# Nanobody edits against a pyridoxamine 5'-phosphate oxidase domain protein

The target was a pyridoxamine 5'-phosphate oxidase N-terminal domain-containing protein from Lactobacillales.

Target sequence: MMNETFLEVMRHEGAVTIISSSENAPGFHAVNTWNSYVQISGDKLYIPAAGMHSVQQDIEKNNQVMLTVGSKEVIGTVGPGAGFHLHGTAEFITGGPIFNEMKEKFPFLSRVLQITVTEIDQKI

Starting nanobody, numbered sequentially along the chain: QVQLQESGGGLVQAGGSLRLSCAASGTIRDLNYMGWYRQAPGKERELVAGIFLGGGTSYADSVKSRFTISRDNAKNTVYLQMNSLKPEDTAVYYCAADDIYSGPKLYWGQGTQVTVSS

In silico complex, binder last:
């Protein structure tokens, strides 16, 4: 699932944008996190959430999300800078072993956003 | 397989300082988070300070302004500078770390005792 260039991007700090679909204008919500906050295990991403209330409402109706991530430190298809779109399904975790382990690193979190990645597309 | 080795603990008088070190070894290319935790007798383990790959830090309120976390990525070592120590800081201090592939799971050190006498 995860490819080597994507994983190399994740070895550098950067911003991650998470986009959810909404029935209300403008048709989406977006929130940000950091590369270093995204915890990767197999095809799953785990992200600490303290807010993200619009994302939570959106995924109750349509659980599809897209993420964007990149790094200028990684050589992409046209030169310095590699960037990706990730597609997946999202859910919030409020307890259990995964929640407890995330809480150890991110005591501010109230929930964990789990994303099951279904597609990774290199755009640059 | 990350191994963590703490050092620098000991006995110190109130108002004094100590510097803890934690060296990581093993599969260390992908280290992301490193942190210091402490556990006093009869209490649950708590986060003291953490530092992420990009340099972002967090601190427990009780140690803010007195303790400073830092890391040397070339040595894969995290430090905790503890100043203005109080008897309430007495605990076993644990180093923890993760890597990009470990998901939420942390690797833990064996701990080092810090004792602050009044």
């Amino acid at each position: 699932m995860m490819n080597e260039t994507f994983l190399e991007v994740m070895r550098h700090e950067g911003a991650v944008t998470i986009i959810s679909s909404s029935e209300n204008a403008p048709g989406f919500h977006a929130v940000n996190t950091w590369n270093s906050y995204v915890q990767i295990s197999g095809d799953k991403l785990y992200i600490p959430a303290a807010g993200m209330h619009s994302v939570q409402q959106d995924i109750e109706k349509n659980n599809q999300v897209m993420l964007t991530v990149g790094s200028k430190e990684v050589i992409g298809t046209v030169g310095p800078g590699a960037g990706f779109h990730l597609h997946g399904t999202a859910e919030f975790i409020t307890g259990g072993p995964i929640f407890n382990e995330m809480k150890e690193k991110f005591p501010f979190l109230s929930r964990v956003l789990q994303i099951t990645v279904t597609e990774i597309d290199q755009k640059i | 397989q990350v191994q963590l080795q703490e050092s620098g603990g000991g006995l110190v008088q109130a108002g004094g300082s100590l510097r803890l070190s934690c060296a990581a070894s093993g599969t260390i290319r992908d280290l992301n988070y490193m942190g210091w935790y402490r556990q006093a007798p009869g209490k649950e383990r708590e986060l003291v300070a953490g530092i992420f790959l990009g340099g972002g830090t967090s601190y427990a309120d009780s140690v803010k302004s007195r303790f400073t976390i830092s890391r040397d990525n070339a040595k894969n070592t995290v430090y905790l500078q503890m100043n203005s120590l109080k008897p309430e800081d007495t605990a076993v201090y644990y180093c923890a770390a993760d890597d990009i592939y470990s998901g939420p799971k942390l690797y833990w050190g064996q701990g080092t005792q810090v004792t602050v006498s009044s």

All structures here were modelled rather than measured, so every effect on binding is a prediction.

## CDR3 beside the target's strand

The first design carried Gly103Arg in CDR3, and it was expected to bind more weakly than the template, meaning the best design so far. The glycine backbone had hydrogen-bonded to the backbone of target Ile40 and to target Lys105. Arginine instead reached the target's Val38 backbone and Gln39, and binder Leu106 lost its hydrogen bond to target Glu101. Glycine, having no side chain, probably allowed a closer backbone approach.

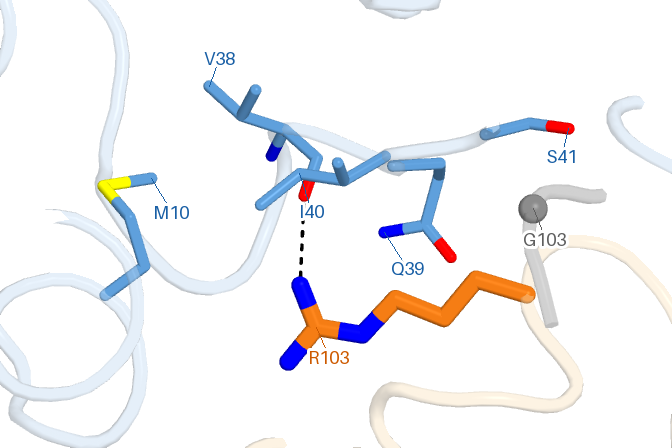
Gly103Arg near target Val38, Gln39 and Ile40, with the old residue in gray, the new side chain in orange and target residues in blue. Dashes in these pictures mark polar contacts in a single prediction; only those that persist from model to model count as bonds in the text.

The Ile100Pro design, also in CDR3, was predicted to bind far more weakly than the template. Isoleucine had rested against target Arg11, whereas proline only grazed Arg11 and Ile40, and the bond from binder Gly103 to target Lys105 disappeared. Proline's ring restricts the backbone and may have reshaped the loop.

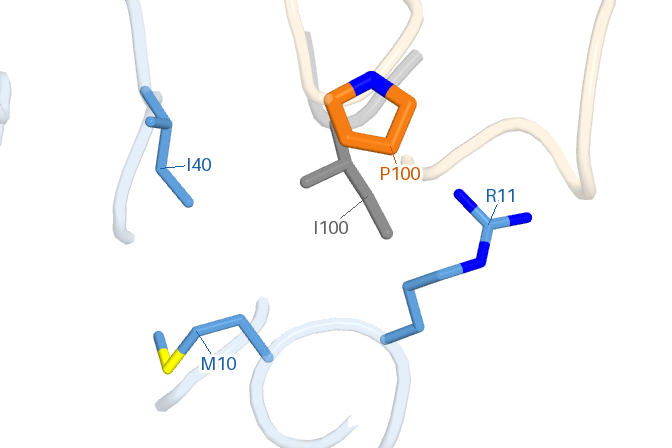
Ile100Pro with target Met10, Arg11 and Ile40.

## CDR1 and CDR2 around target Arg11 and Ser36

With Asn32Tyr in CDR1, predicted affinity fell far below the template's. Asparagine had lain against target Ser36 and hydrogen-bonded to its backbone. The new design could not be placed reliably, so its contacts were unknown, but a large ring plausibly did not fit where a small amide had.

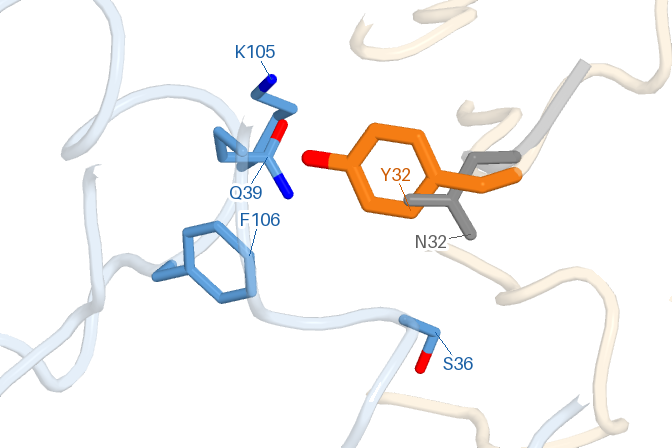
Asn32Tyr, laid onto the template's pose, near target Ser36, Gln39 and Lys105.

One would expect the Asp30Glu design to bind about as tightly as the template. Both acids formed a salt bridge with target Arg11, and the longer glutamate also leaned against it. Elsewhere, binder Asn32 lost its packing with target Ser36, and binder Gly103 its bond to target Lys105. The shared charge seemed to matter more than length, and the template kept Asp30.

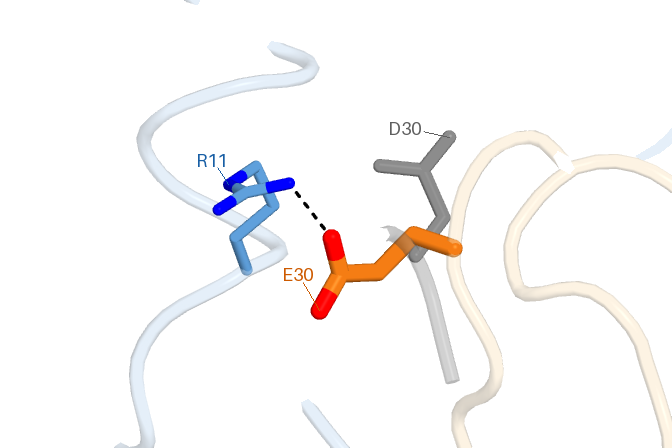
Asp30Glu beside target Arg11.

The design combining Arg29Asp and Ile100Glu was predicted to show far weaker binding than the template. Arg29 had formed a salt bridge with target Glu8 while lying against the like-charged target Arg11, which Ile100 also touched. No trustworthy complex emerged. Aspartate might have repelled Glu8, or glutamate might have suited a hydrophobic position poorly, but the two effects could not be separated.

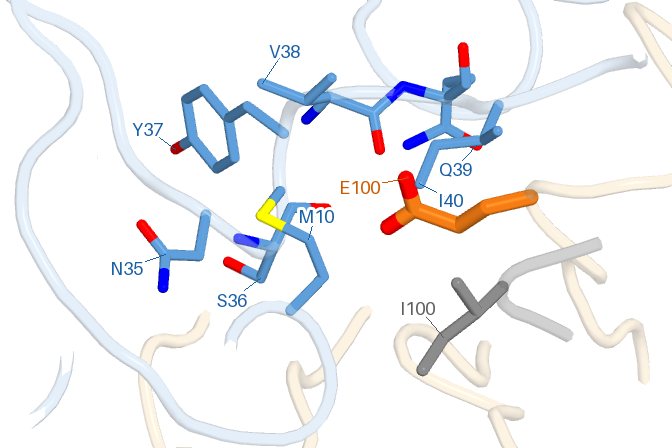
Ile100Glu, laid onto the template's pose, near target Met10, Val38 and Ile40.

For Phe52Leu in CDR2, computed affinity dropped steeply relative to the template. The phenylalanine had nestled against target Ser36, Tyr37 and Phe106, while the leucine design found no dependable binding position. Leucine is hydrophobic too, so this partly aromatic patch probably called for the broad, flat ring.

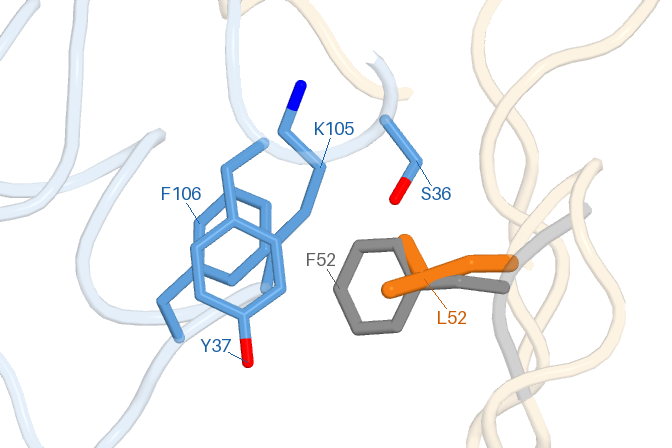
Phe52Leu with target Ser36, Tyr37 and Phe106.

## Contacts with the target's helices and strand

One would expect Asp98Tyr, in CDR3, to leave binding far weaker than the template's. Aspartate had formed a salt bridge with target Lys105, and with tyrosine the complex was too uncertain to read. The edit removed a charge and added considerable bulk, and crowding beside the lysine was one plausible cause.

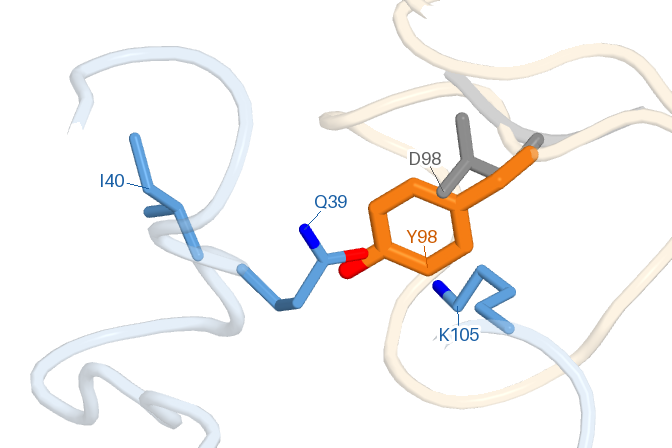
Asp98Tyr, laid onto the template's pose, near target Gln39 and Lys105.

The design pairing Leu53Trp in CDR2 with Ile100Leu was predicted to bind much more weakly than the template. Both original residues had pressed against target Arg11, and the edited nanobody had no reliable placement. Keeping both positions hydrophobic was apparently not enough, although neither edit could be blamed alone.

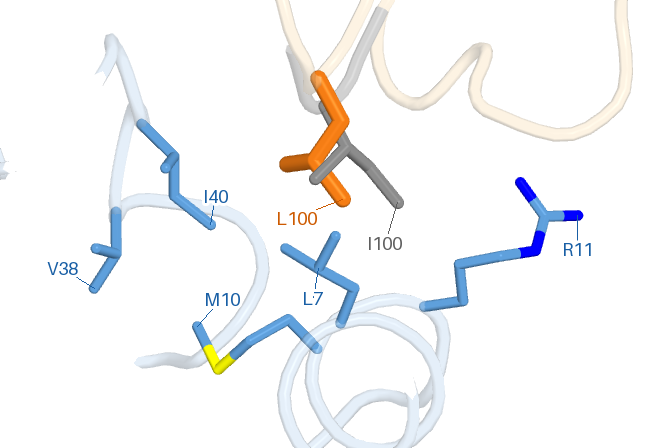
Ile100Leu with target Leu7, Met10, Arg11 and Ile40.

With Gly103Asp, predicted affinity sank far below the template's. The model gave no convincing arrangement to replace glycine's backbone bonds to target Ile40 and Lys105. Both a positive and a negative side chain had now fared worse here, which pointed to limited room or a need for glycine's flexibility.

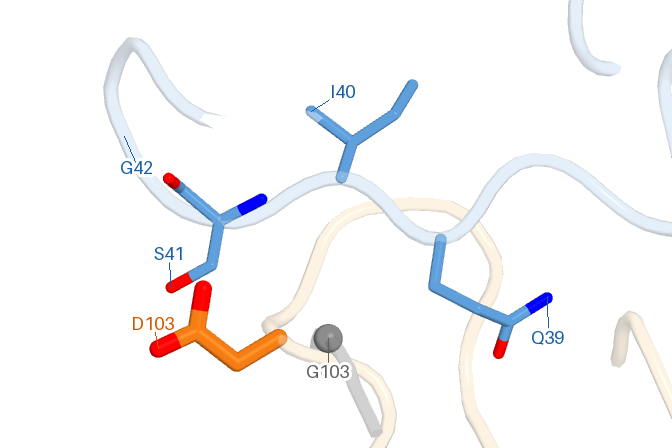
Gly103Asp, laid onto the template's pose, near target Gln39, Ile40 and Ser41.

One would expect the Leu106Glu design, edited in CDR3, to bind far less tightly than the template. Leucine had lain across target Glu104 and Lys105 while its backbone bonded to target Glu101. The glutamate design did not dock convincingly. Charged residues have nonpolar stems, and leucine probably covered these in a way that an acid could not.

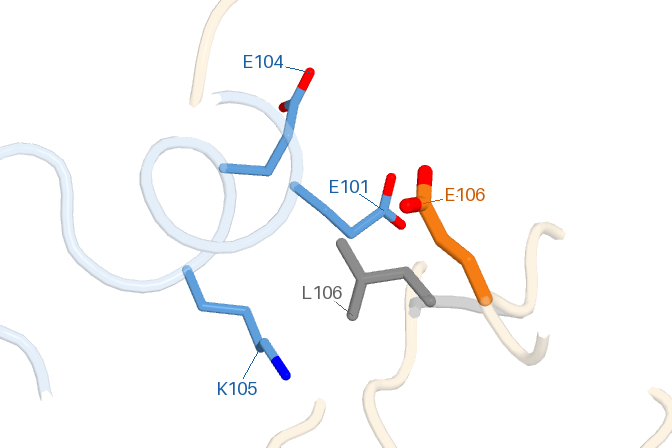
Leu106Glu, laid onto the template's pose, near target Glu101, Glu104 and Lys105.

The design with Arg29His in CDR1 and Tyr101Val in CDR3 was predicted to bind more strongly than the template. Histidine made no consistent target contact, giving up the salt bridge to Glu8 but also ending the like-charge encounter with Arg11. Valine touched target Leu7, as tyrosine had. Relief of repulsion may have helped, but the contacts did not settle which edit mattered. Both entered the template.

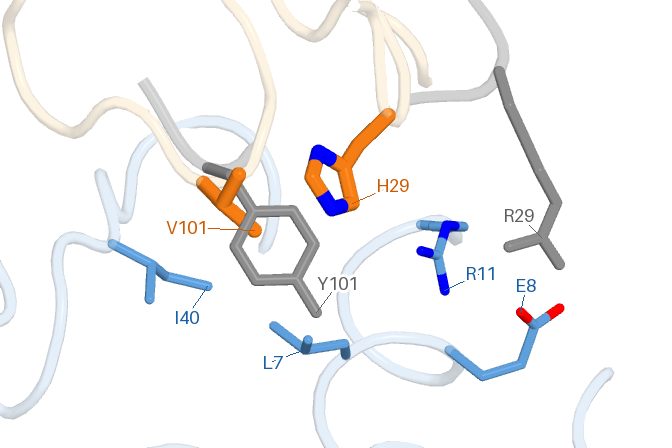
Arg29His and Tyr101Val with target Leu7, Glu8 and Arg11.

For Leu106Ser, modelled affinity fell sharply relative to this new template. Leucine's contacts with target Glu101, Glu104 and Lys105 gave way to an unresolved binding mode. Since neutral serine fared poorly just as glutamate had, lost nonpolar packing seemed a better explanation than charge repulsion alone.

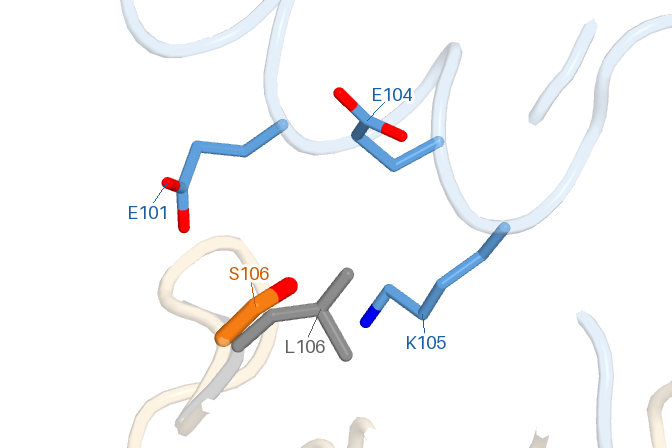
Leu106Ser, laid onto the template's pose, near target Glu101, Glu104 and Lys105.

One would expect the design with Asn32Glu and Leu106Trp to bind far more weakly than the template. Asn32 had bonded to the backbone of target Ser36, and Leu106 had covered target Glu104 and Lys105. No credible complex was obtained. Glutamate lacks asparagine's side-chain hydrogen-bond donor and tryptophan is much bulkier than leucine, so either could have been responsible.

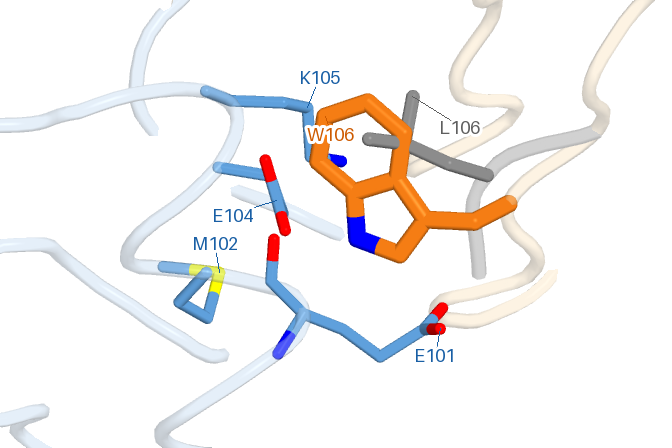
Leu106Trp, laid onto the template's pose, near target Glu101, Glu104 and Lys105.

## Around target Ser41 and Lys105

The Ser102Asn design, edited in CDR3, was predicted to bind more strongly than the template. Serine had only brushed target Ile40 and Ser41. Asparagine hydrogen-bonded to Ser41, and its backbone paired with that of Ile40. The longer polar side chain probably helped fasten the loop to the target's strand, and the edit was carried forward.

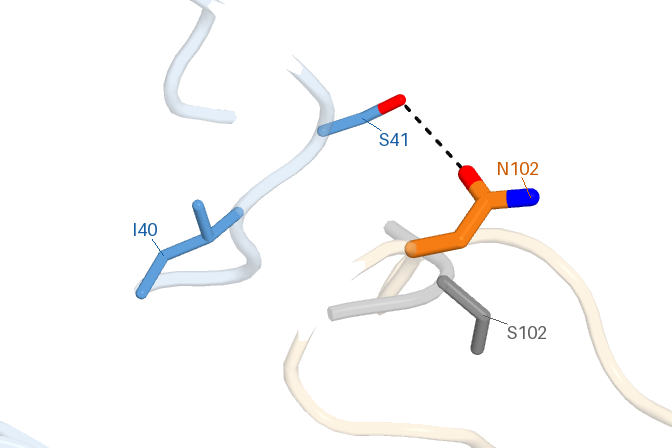
Ser102Asn with target Ile40 and Ser41.

With Ile100Leu and Pro104Arg together, predicted affinity decreased relative to the template. Leucine settled against target Met10 and Arg11, which isoleucine only skimmed in this template, and binder Val101 gained contact with target Leu7. Arginine kept proline's contact with target Tyr46, traded Gln39 and Ser41 for Ile98, and formed a salt bridge with Glu101. However, binder Leu106 and Trp108 both lost their packing against target Glu104. The loop may have shifted at a cost greater than these gains, though neither edit was tested alone.

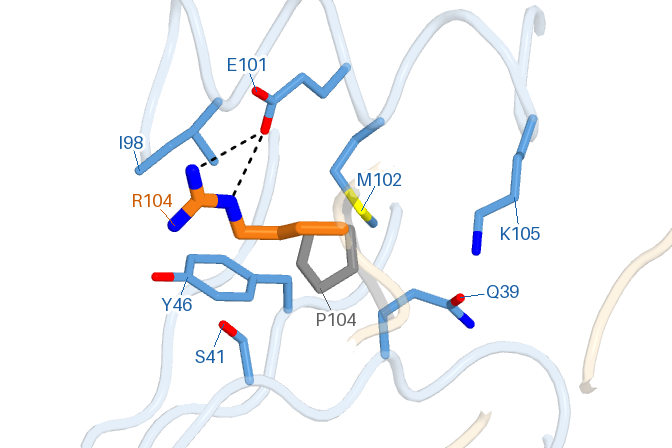
Pro104Arg with target Gln39, Ser41, Tyr46, Ile98 and Glu101.

One would expect Tyr33Arg, in CDR1, to make binding far weaker than the template's. Tyrosine had lain against target Lys105, whereas arginine hardly reached Lys105 or Phe106. New contacts from binder Ile100 to target Met10 and Arg11, and from binder Val101 to target Leu7, did not compensate. Replacing a ring with a positive charge beside the lysine probably lost packing and added repulsion.

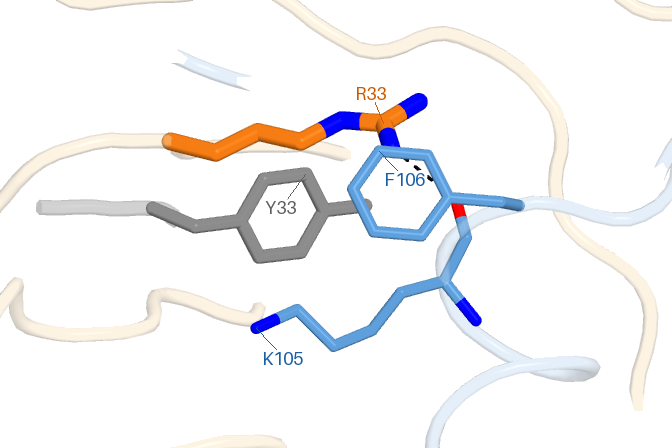
Tyr33Arg with target Lys105 and Phe106.

The Asp98Ser design was predicted to show stronger binding than the template. Aspartate's salt bridge with target Lys105 became a hydrogen bond from serine. Binder Asn32 also gained a hydrogen bond to target Gln39, and binder Ile100 came to rest against target Met10. A small neutral group may have been cheaper to bury and let its neighbours settle. This suggested that the earlier tyrosine had suffered from bulk more than from lost charge. Ser98 was kept.

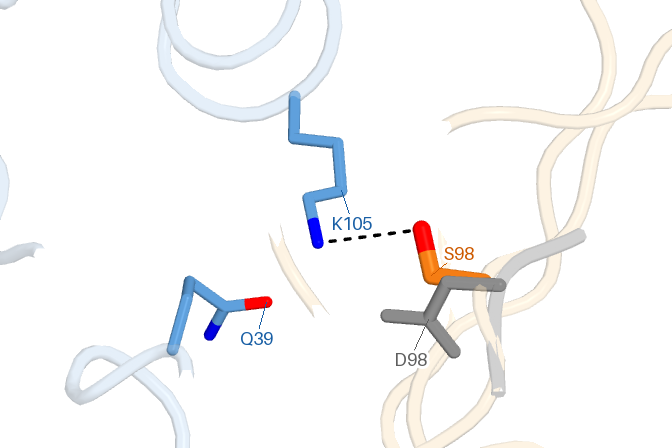
Asp98Ser with target Gln39 and Lys105.

## What this target wants from a binder

The best design carried Arg29His, Asp98Ser, Tyr101Val and Ser102Asn. Its interface was modelled with confidence, and it was predicted to bind far more strongly than the starting nanobody.

Final sequence: QVQLQESGGGLVQAGGSLRLSCAASGTIHDLNYMGWYRQAPGKERELVAGIFLGGGTSYADSVKSRFTISRDNAKNTVYLQMNSLKPEDTAVYYCAASDIVNGPKLYWGQGTQVTVSS

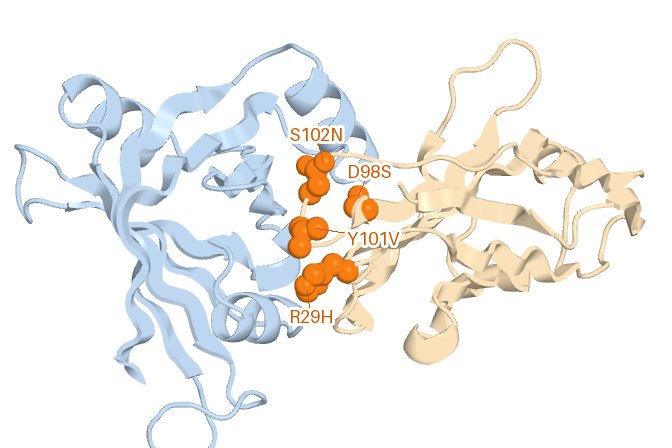
The final complex, with the target in pale blue, the binder in pale orange and side chains that differ from the start as orange spheres.

Around target Lys105, the predictions favored the ring of binder Tyr33, a small polar residue at 98, and leucine at 106 covering both Lys105 and Glu104. Framework residues Tyr37, Arg45 and Trp108 also met target Glu104, and Leu47 met target Pro107, though none was varied.

Along the target's Gln39 to Ser41 strand, the predictions favored asparagine at binder position 102 and glycine at 103, with Pro104 retained beside them. They also favored the small amide of binder Asn32 and an aromatic ring at 52 against target Ser36 and Phe106.

Near target Arg11, either acid served at binder position 30, while hydrophobic Leu53 and Ile100 remained against Arg11 and Met10, respectively. His29 hydrogen-bonded to Arg11 in the final model, but its benefit was never separated from that of Val101.

The predictions argued against bulky rings at binder positions 32 and 98, arginine at 33, leucine at 52, proline at 100, charged side chains at 103 and polar ones at 106. Overall, close fit and well-placed hydrogen bonds appeared to count for more than additional salt bridges.